Side-chain swaps in a nanobody against a cytochrome c domain-containing protein

The target was a cytochrome c domain-containing protein: MRQIVLLSALLAGMCSGAFAQSDAKTDLYTVKDGYKVDANTMKGFRTWRAAACDRCHGANQEGMVGPSLVASLKVLTKEEFIKTVRDGRLEKGMQSFGTSQQVMDNIDHLYAYLKGRSDGAITRSKVEEIPQ

The starting nanobody, numbered sequentially rather than by an antibody scheme: QVQLQESGGGLVQPGGSLRLSCAASGDVFELYNVGWYRQAPGHQRELVAVKPYIAPAFYTESVKGRFTISRDNARKMVYLQMNSLKPEDTAVYYCNADFLDDDDPYDEDDYYWGQGTQVTVSS

Computed backbone of the complex, before any changes:
Amino acid sequence: MRQIVLLSALLAGMCSGAFAQSDAKTDLYTVKDGYKVDANTMKGFRTWRAAACDRCHGANQEGMVGPSLVASLKVLTKEEFIKTVRDGRLEKGMQSFGTSQQVMDNIDHLYAYLKGRSDGAITRSKVEEIPQ
Amino acid sequence: QVQLQESGGGLVQPGGSLRLSCAASGDVFELYNVGWYRQAPGHQRELVAVKPYIAPAFYTESVKGRFTISRDNARKMVYLQMNSLKPEDTAVYYCNADFLDDDDPYDEDDYYWGQGTQVTVSS
């Protein structure tokens, strides 16, 4: 019976996921071609840039003075992320953003963008909005 | 061509004050994120202060309470007020900025650096 060979071919096809574009749709974000995102996730990227988060966390969220966010968001919950950004971590050198209306109004979108980066669904730091 | 030009460096005694200025010139729309960095001889360049477009200023621990970053968006100026200066503040100070692009407001590849201004704190 060749069904074991077909199962092996399917596993090889599943291992070919490294060659597929990162299209994804979750409750948090929609991603096309690895770098095109929904409008709300795009607001998250704009917030990332406007708050200068890259000056401590790196342009690709890989870590610098501050920790890697692509690693940290594998274990932080959304609520823990929001608390950290709002209150800061003075003992670790991260300022509070709680007095920034624009950061706090867009905090859910910031999370969606950074979580999409951490998940590997968004394959590069600079994104574009999916055309309407 | 965008250029950043620092001024206001010099020689000062410990405990003294200096105000650094950074003038942006060229075809730019408006200041976005702005910052000051410094490099002492034999050391790597380090962040001193950053003022994000939408967030409060951030300072490295060694200058908190002594240094203040500020900006004048209309004049495209960035400032660093340095008080209670110490010999360990001796360095070349570099202005850093990016800019909003009114055609593509998120083209952030264009971080610009000034040429630096020397600050020397010695007795």

All structures and binding effects here were computed, so experiments might show something different.

1. The first mutant was Asn33Ser + Val50Asp + Phe58Leu + Asp107Glu. In the starting nanobody, the initial reference, Asn33 hydrogen-bonded to the target's Arg49 backbone and lay against its Ala52. Binder Val50 and Phe58 rested on target Arg55 and Gln95, respectively, and Asp107 grazed target Lys126. The mutant's predicted engagement with the target faded sharply. Asp50 and Glu107 formed salt bridges with target Arg55 and Lys126, but Ser33 lost the hydrogen bond and Leu58 hardly reached the target. The new charge pairs apparently could not make up for the poorer fit.

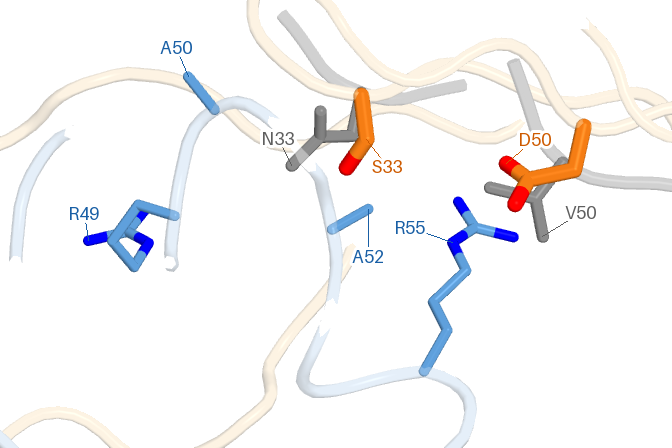
Asn33Ser and Val50Asp near target Arg49, Ala52 and Arg55, with old side chains gray, new ones orange and target residues blue. Only one of the repeated predictions is pictured each time, with dashes for its possible hydrogen bonds; a bond that most other predictions lack is treated as absent in the text.

2. Glu30Arg + Tyr32Leu changed CDR1, where Glu30 had no lasting contact and Tyr32 leaned on target Arg49 and Ala50. With these swaps, predicted binding improved, and the mutant became the reference. Leu32 covered the same residues, while Arg30 stayed unengaged. A smaller aliphatic side chain may have fitted better at 32, but the contacts did not explain the gain.

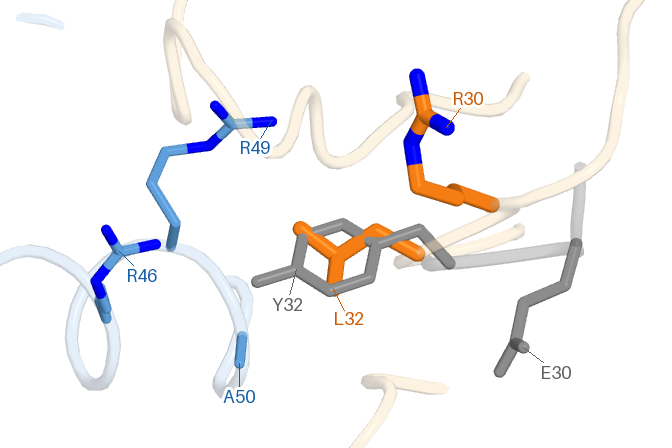
Tyr32Leu and Glu30Arg with target Arg46, Arg49 and Ala50.

3. Next came Leu32Asn + Asn33Ser + Pro52Ala + Asp98Leu. The first three positions lined target residues 49 to 52, and Asp98 in CDR3 formed salt bridges with target Arg49 and Arg55. What happened to computed binding was that it went down steeply. Asn32 and Ser33 found hydrogen bonds, but Leu98 could not pair with the arginines, Ala52 no longer reached the target's Ala52, and binder Tyr53 lost its backbone bond to target Ala50. Lost charge pairing and a loosened CDR2 probably both contributed.

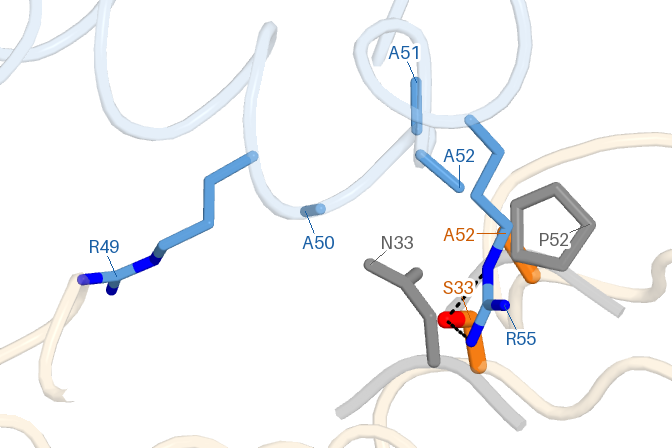
Asn33Ser and Pro52Ala with target Arg49, Ala51, Ala52 and Arg55.

4. Leu32Tyr + Phe99Leu replaced the leucine lying on target Arg49 and Ala50 and a CDR3 ring that only brushed that arginine. The modelled interaction with the target suffered. Tyr32 kept the same partners, Leu99 had no stable contact, and binder Asp107 lost a salt bridge to target Lys126. This fitted a preference for leucine at 32, though a shift in CDR3 could also have been responsible.

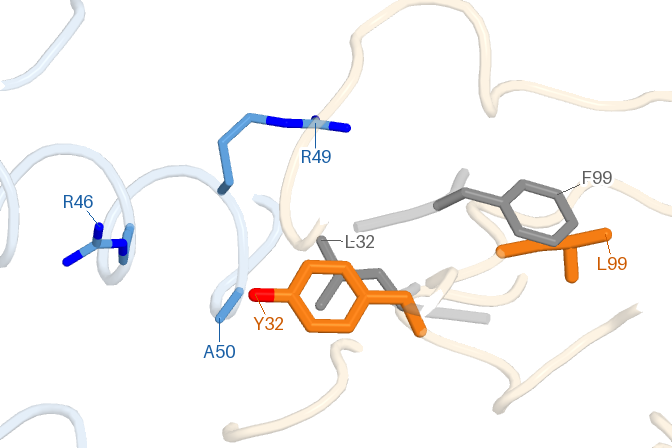
Leu32Tyr and Phe99Leu with target Arg46, Arg49 and Ala50.

5. Asn33Leu + Ile54His + Pro56Tyr + Tyr106Trp spanned all three CDRs. Ile54 nestled among target Thr47, Ala50, Ala51, Gln102 and Val103, while Asn33 held the target's Arg49 backbone. The Pro56 backbone bonded to target Gln95, and Tyr106 lay on target Phe45 and Arg49. This sequence was predicted to bind far more loosely. It could not be placed reliably on the target, so its contacts were unknown. Removing the Asn33 bond and putting a polar ring into Ile54's largely nonpolar niche were plausible causes.

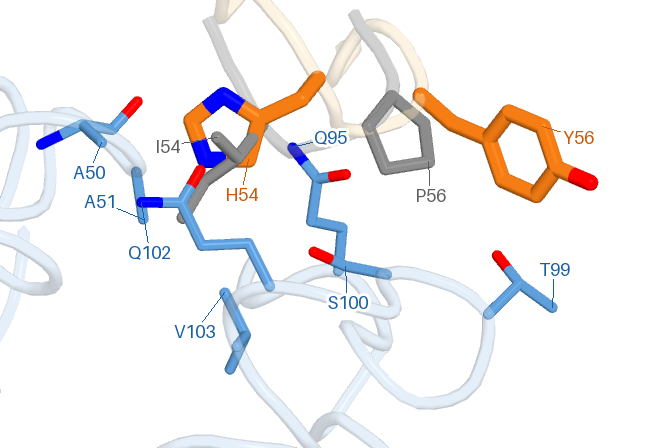
Ile54His and Pro56Tyr with target Ala50, Ala51, Gln95, Gln102 and Val103.

6. Asp98Leu + Pro105Gly + Tyr106Met + Tyr111Phe fell within CDR3. Asp98 paired with target Arg49 and Arg55, Pro105 skimmed target Arg49, Tyr106 covered target Phe45 and Arg49, and Tyr111 hydrogen-bonded to target Asp54. So, mutant versus reference: the mutant was expected to bind much more weakly. Leu98 lost the salt bridges, and Phe111, lacking a hydroxyl, gave up its hydrogen bond and rested on target Arg55. Stripping out these polar contacts was a likely cost, and glycine may have made the loop floppier.

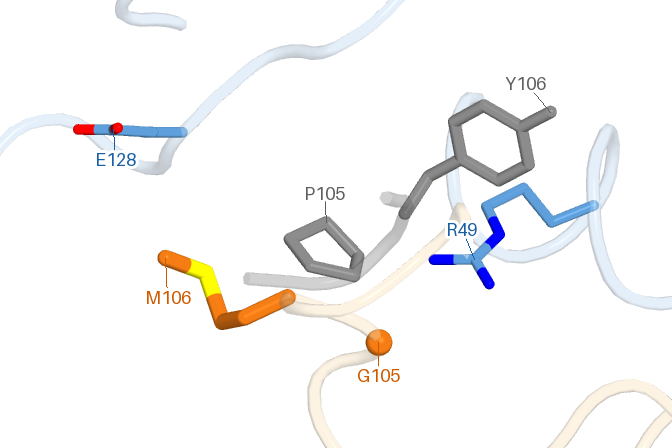
Tyr106Met and Pro105Gly with target Arg49 and Glu128, the old binder superimposed on the new pose.

7. Leu32Tyr + Tyr106Phe altered two neighbours of target Arg49, with Leu32 also touching target Ala50 and Tyr106 target Phe45. Engagement with the target faded in the prediction. Both new rings kept those partners, although binder Ile54 slipped off target Thr47. The contacts explained little, but a second decline with Tyr32 suggested that leucine suited this spot better.

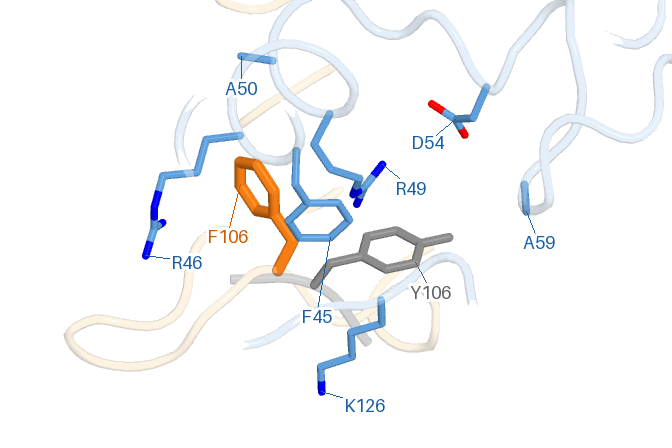
Tyr106Phe with target residues including Phe45, Arg46 and Arg49.

8. In Asn33Ile + Val50Ala, the swaps fell on the asparagine bonded to the target's Arg49 backbone and the CDR2 valine resting on target Arg55. For this pair, predicted binding suffered badly. No dependable complex emerged. Isoleucine's side chain cannot hydrogen-bond and alanine offers less surface than valine, so either swap could have unsettled the interface.

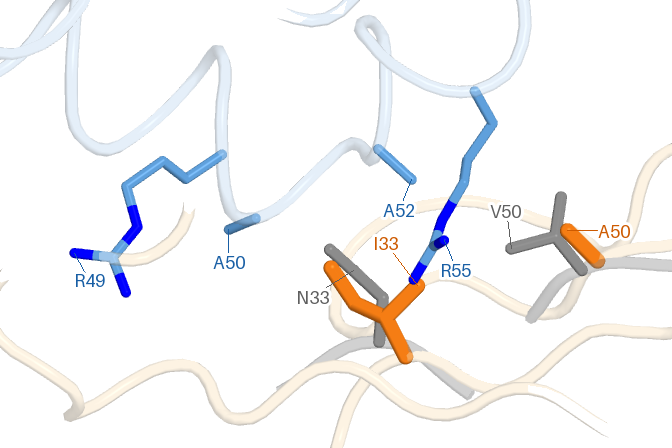
Asn33Ile and Val50Ala with target Arg49, Ala52 and Arg55.

9. Asn33Ser + Tyr53Arg + Asp104Asn + Tyr106Asp followed. Asn33 and Tyr53 bonded to the target backbone at Arg49 and Ala50, Asp104 paired with target Lys126, and Tyr106 lay on target Phe45 and Arg49. What computed binding did was stay roughly put, and the reference was kept. Ser33 bonded to target Arg55, and Arg53 retained the backbone bond, which needs no particular side chain. In CDR3, salt bridges to target Lys126 gave way to backbone hydrogen bonds, Leu100 reached target Phe45 and Asp102 paired with target Arg46. Gains and losses seemed to cancel, and serine at 33 was tolerable in this company.

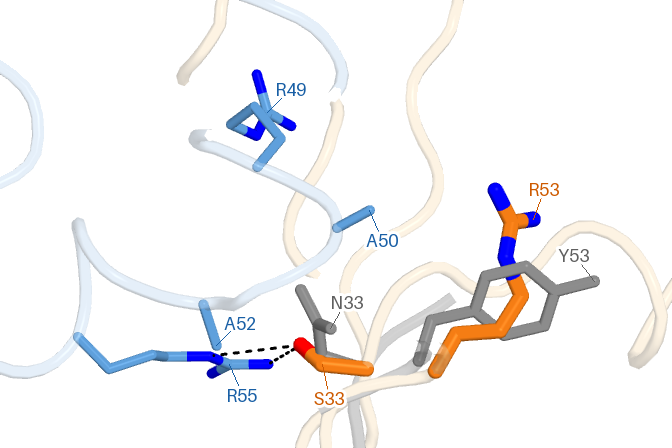
Asn33Ser and Tyr53Arg with target Arg49, Ala50 and Arg55.

10. Ala55Met + Asn96Asp changed a CDR2 alanine sitting against target Phe97 and a CDR3 asparagine hydrogen-bonded to target Arg55. The predicted interaction suffered heavily. Met55 touched more of the target and Asp96 made a salt bridge with that arginine, yet binder Ile54 lost its contact with target Thr47 and its backbone bond to target Ser100. The longer methionine may have pushed its neighbour out of place, or Asp96 may have put too much negative charge near binder Asp98.

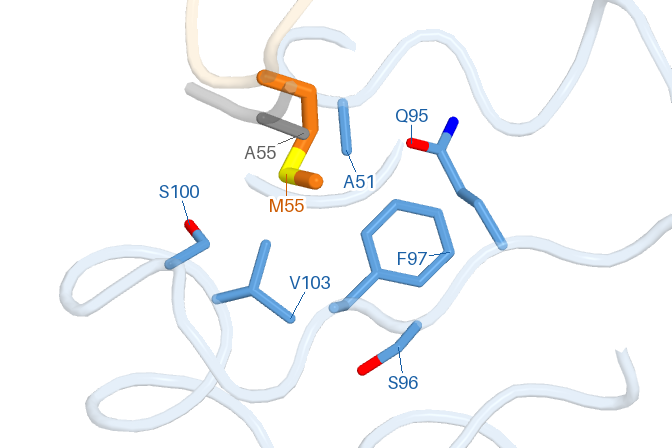
Ala55Met with target Ala51, Phe97 and Ser100.

11. Asn33His + Ile54Leu swapped the partner of the target's Arg49 backbone and the isoleucine tucked against target Ala50, Ala51 and Val103. The sequence carrying them bound far more loosely in the model. Its position on the target was too uncertain to read contacts from. Histidine may have been too bulky at 33, or leucine's different branching a poor match at 54.

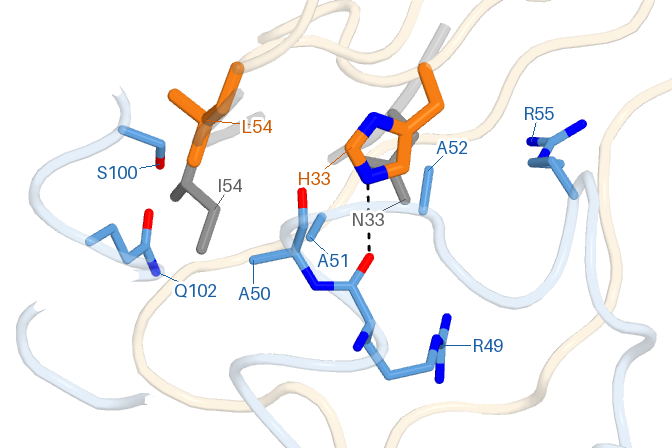
Ile54Leu and Asn33His with target Arg49, Ala50, Ala51 and Gln102.

12. Leu32Ala + Tyr53Arg + Phe58Ser + Phe99Trp came next. Leu32 touched target Arg49 and Ala50, Tyr53 lay on the same alanine, Phe58 met target Gln95, and Phe99 grazed target Arg49. Set against the reference, the mutant was the weaker predicted binder. Ala32 lost steady contact, whereas Arg53 kept its backbone bond and Ser58 and Trp99 kept their predecessors' partners. Alanine was probably too short at 32, though the loss could not be assigned to one swap.

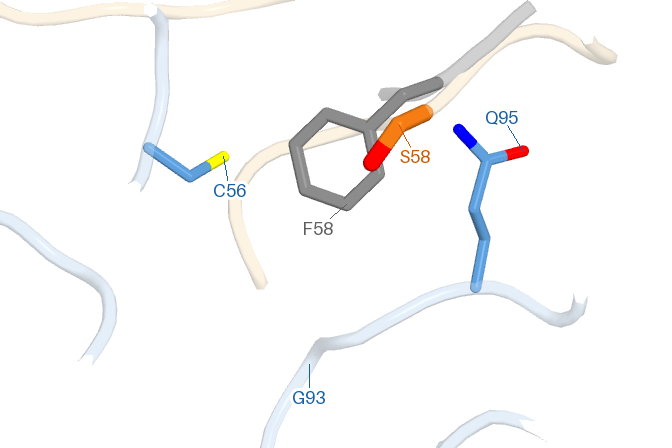
Phe58Ser with target Cys56, Gly93 and Gln95.

13. Ala57Pro + Phe99Leu + Tyr106Asp + Asp107Pro involved CDR2 and CDR3. Ala57 and Phe99 only brushed target Gln95 and Arg49, Tyr106 covered target Phe45 and Arg49, and Asp107 paired with target Lys126. Predicted engagement with the target intensified, and this mutant became the reference. The Leu99 backbone bonded to target Arg49, and Pro107 settled against target Ala59 and Lys126. Binder Leu100 reached target Phe45, and the Asp101 and Asp104 backbones bonded to target Lys126. That arrangement echoed mutant 9, which also carried Tyr106Asp, so removing the ring may have let CDR3 reseat. The prolines may have stiffened their loops, but no swap was tested alone.

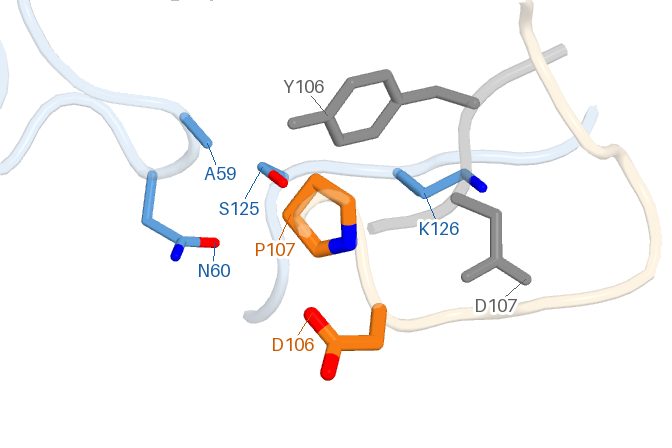
Asp107Pro and Tyr106Asp with target Ala59, Asn60, Ser125 and Lys126, the old binder superimposed on the new pose.

14. The next mutant was Asn33Leu + Tyr53Trp + Asp110Glu + Tyr111Leu. Asn33 and Tyr53 held the target backbone at Arg49 and Ala50, Asp110 formed salt bridges with target Arg49 and Lys126, and Tyr111 bonded to target Asp54. As for predicted binding, it suffered severely. The model gave no trustworthy binding geometry. Leucine side chains could not supply the hydrogen bonds made at 33 and 111, which was a plausible part of the cause.

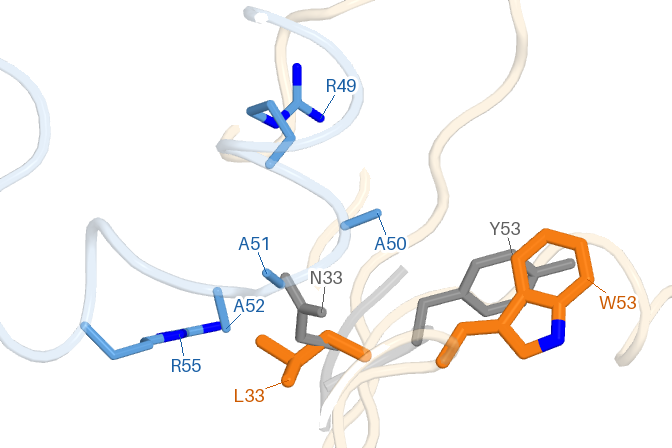
Asn33Leu and Tyr53Trp with target Arg49, Ala50 and Ala52.

15. Tyr53Ala + Asp98Ser + Asp104Ile + Asp110Ile replaced the ring on target Ala50 and three CDR3 aspartates. Asp98 and Asp110 between them paired with target Arg49, Arg55 and Lys126, while Asp104 met that lysine through its backbone. What happened to modelled binding was that it dropped a long way. The backbone bonds at 53 and 104 survived, but the salt bridges vanished, along with contacts made by binder Leu99, Leu100 and Asp101. The acids at 98 and 110 probably helped hold the whole loop on this basic patch.

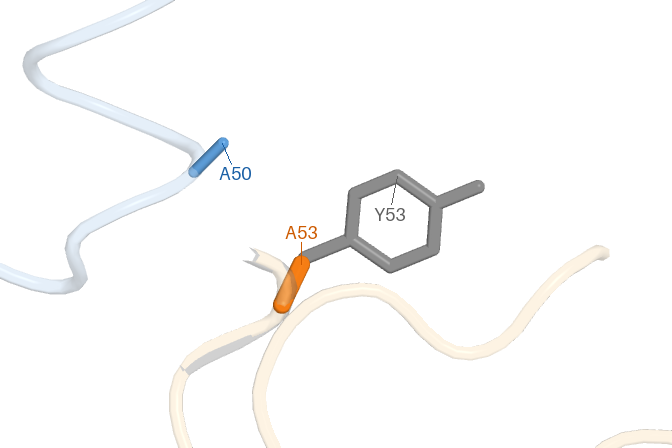
Tyr53Ala with target Ala50.

16. Asn33Asp + Ile54Tyr + Pro105Glu + Asp106Tyr reached into each CDR. Asn33 bonded to the target's Arg49 backbone, Ile54 filled its niche by target Ala50 and Val103, Pro105 rested on target Arg124, and Asp106 skimmed target Lys126. The computed interaction with the target suffered greatly. No convincing placement was found. Aspartate resembles asparagine in shape but lacks its hydrogen-bond donor, and tyrosine may have been too large at 54.

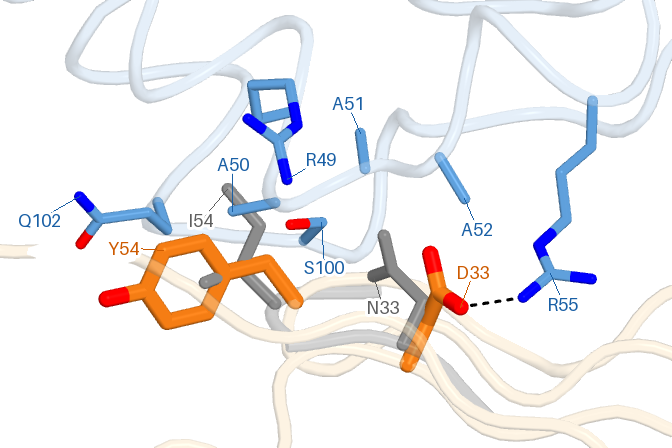
Ile54Tyr and Asn33Asp with target Arg49, Ala50, Ala51 and Gln102.

The best design was mutant 13, which carried Glu30Arg + Tyr32Leu + Ala57Pro + Phe99Leu + Tyr106Asp + Asp107Pro and was predicted to bind far better than the start, with a confidently modelled interface.

Its sequence was: QVQLQESGGGLVQPGGSLRLSCAASGDVFRLLNVGWYRQAPGHQRELVAVKPYIAPPFYTESVKGRFTISRDNARKMVYLQMNSLKPEDTAVYYCNADLLDDDDPDPEDDYYWGQGTQVTVSS

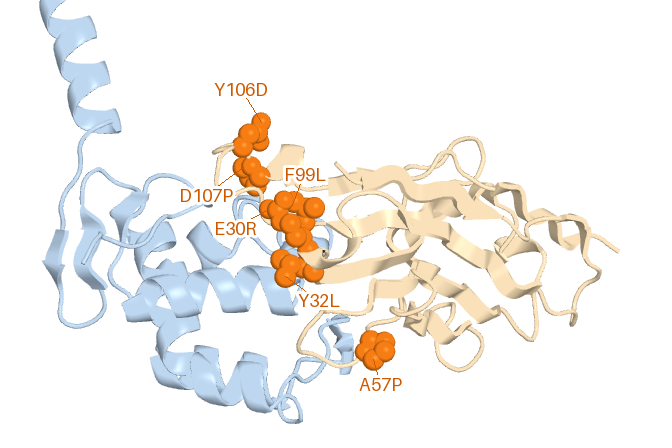
The whole final complex, with the target pale blue, the binder pale orange and side chains that differ from the start as orange spheres.

The predictions favored a binder that fitted closely around target residues 49 to 52 and hydrogen-bonded to their backbone. That meant leucine at binder position 32, asparagine at 33, and a compact, nonpolar Pro52, Ile54 and Ala55. Serine at 33 was tolerated once, whereas every mutant with Leu, Ile, His or Asp there lacked a reliable pose. Ile54 only ever changed together with Asn33, so the case for it rested mainly on its contacts.

In CDR3, the predictions favored aspartates at 98 and 110 facing target Arg49, Arg55 and Lys126, a neutral Asn96, and Tyr111 bonded to target Asp54. They also favored Leu99, Asp106 and Pro107 as a set with Pro57 in CDR2, leaving binder Leu100 on target Phe45. Since the swaps came in groups, each preference was an inference. The changes to avoid were hydrophobic or bulky residues at 33, larger side chains at 54 and 55, removal of the acids at 98 and 110, and new salt bridges gained at the expense of existing backbone hydrogen bonds.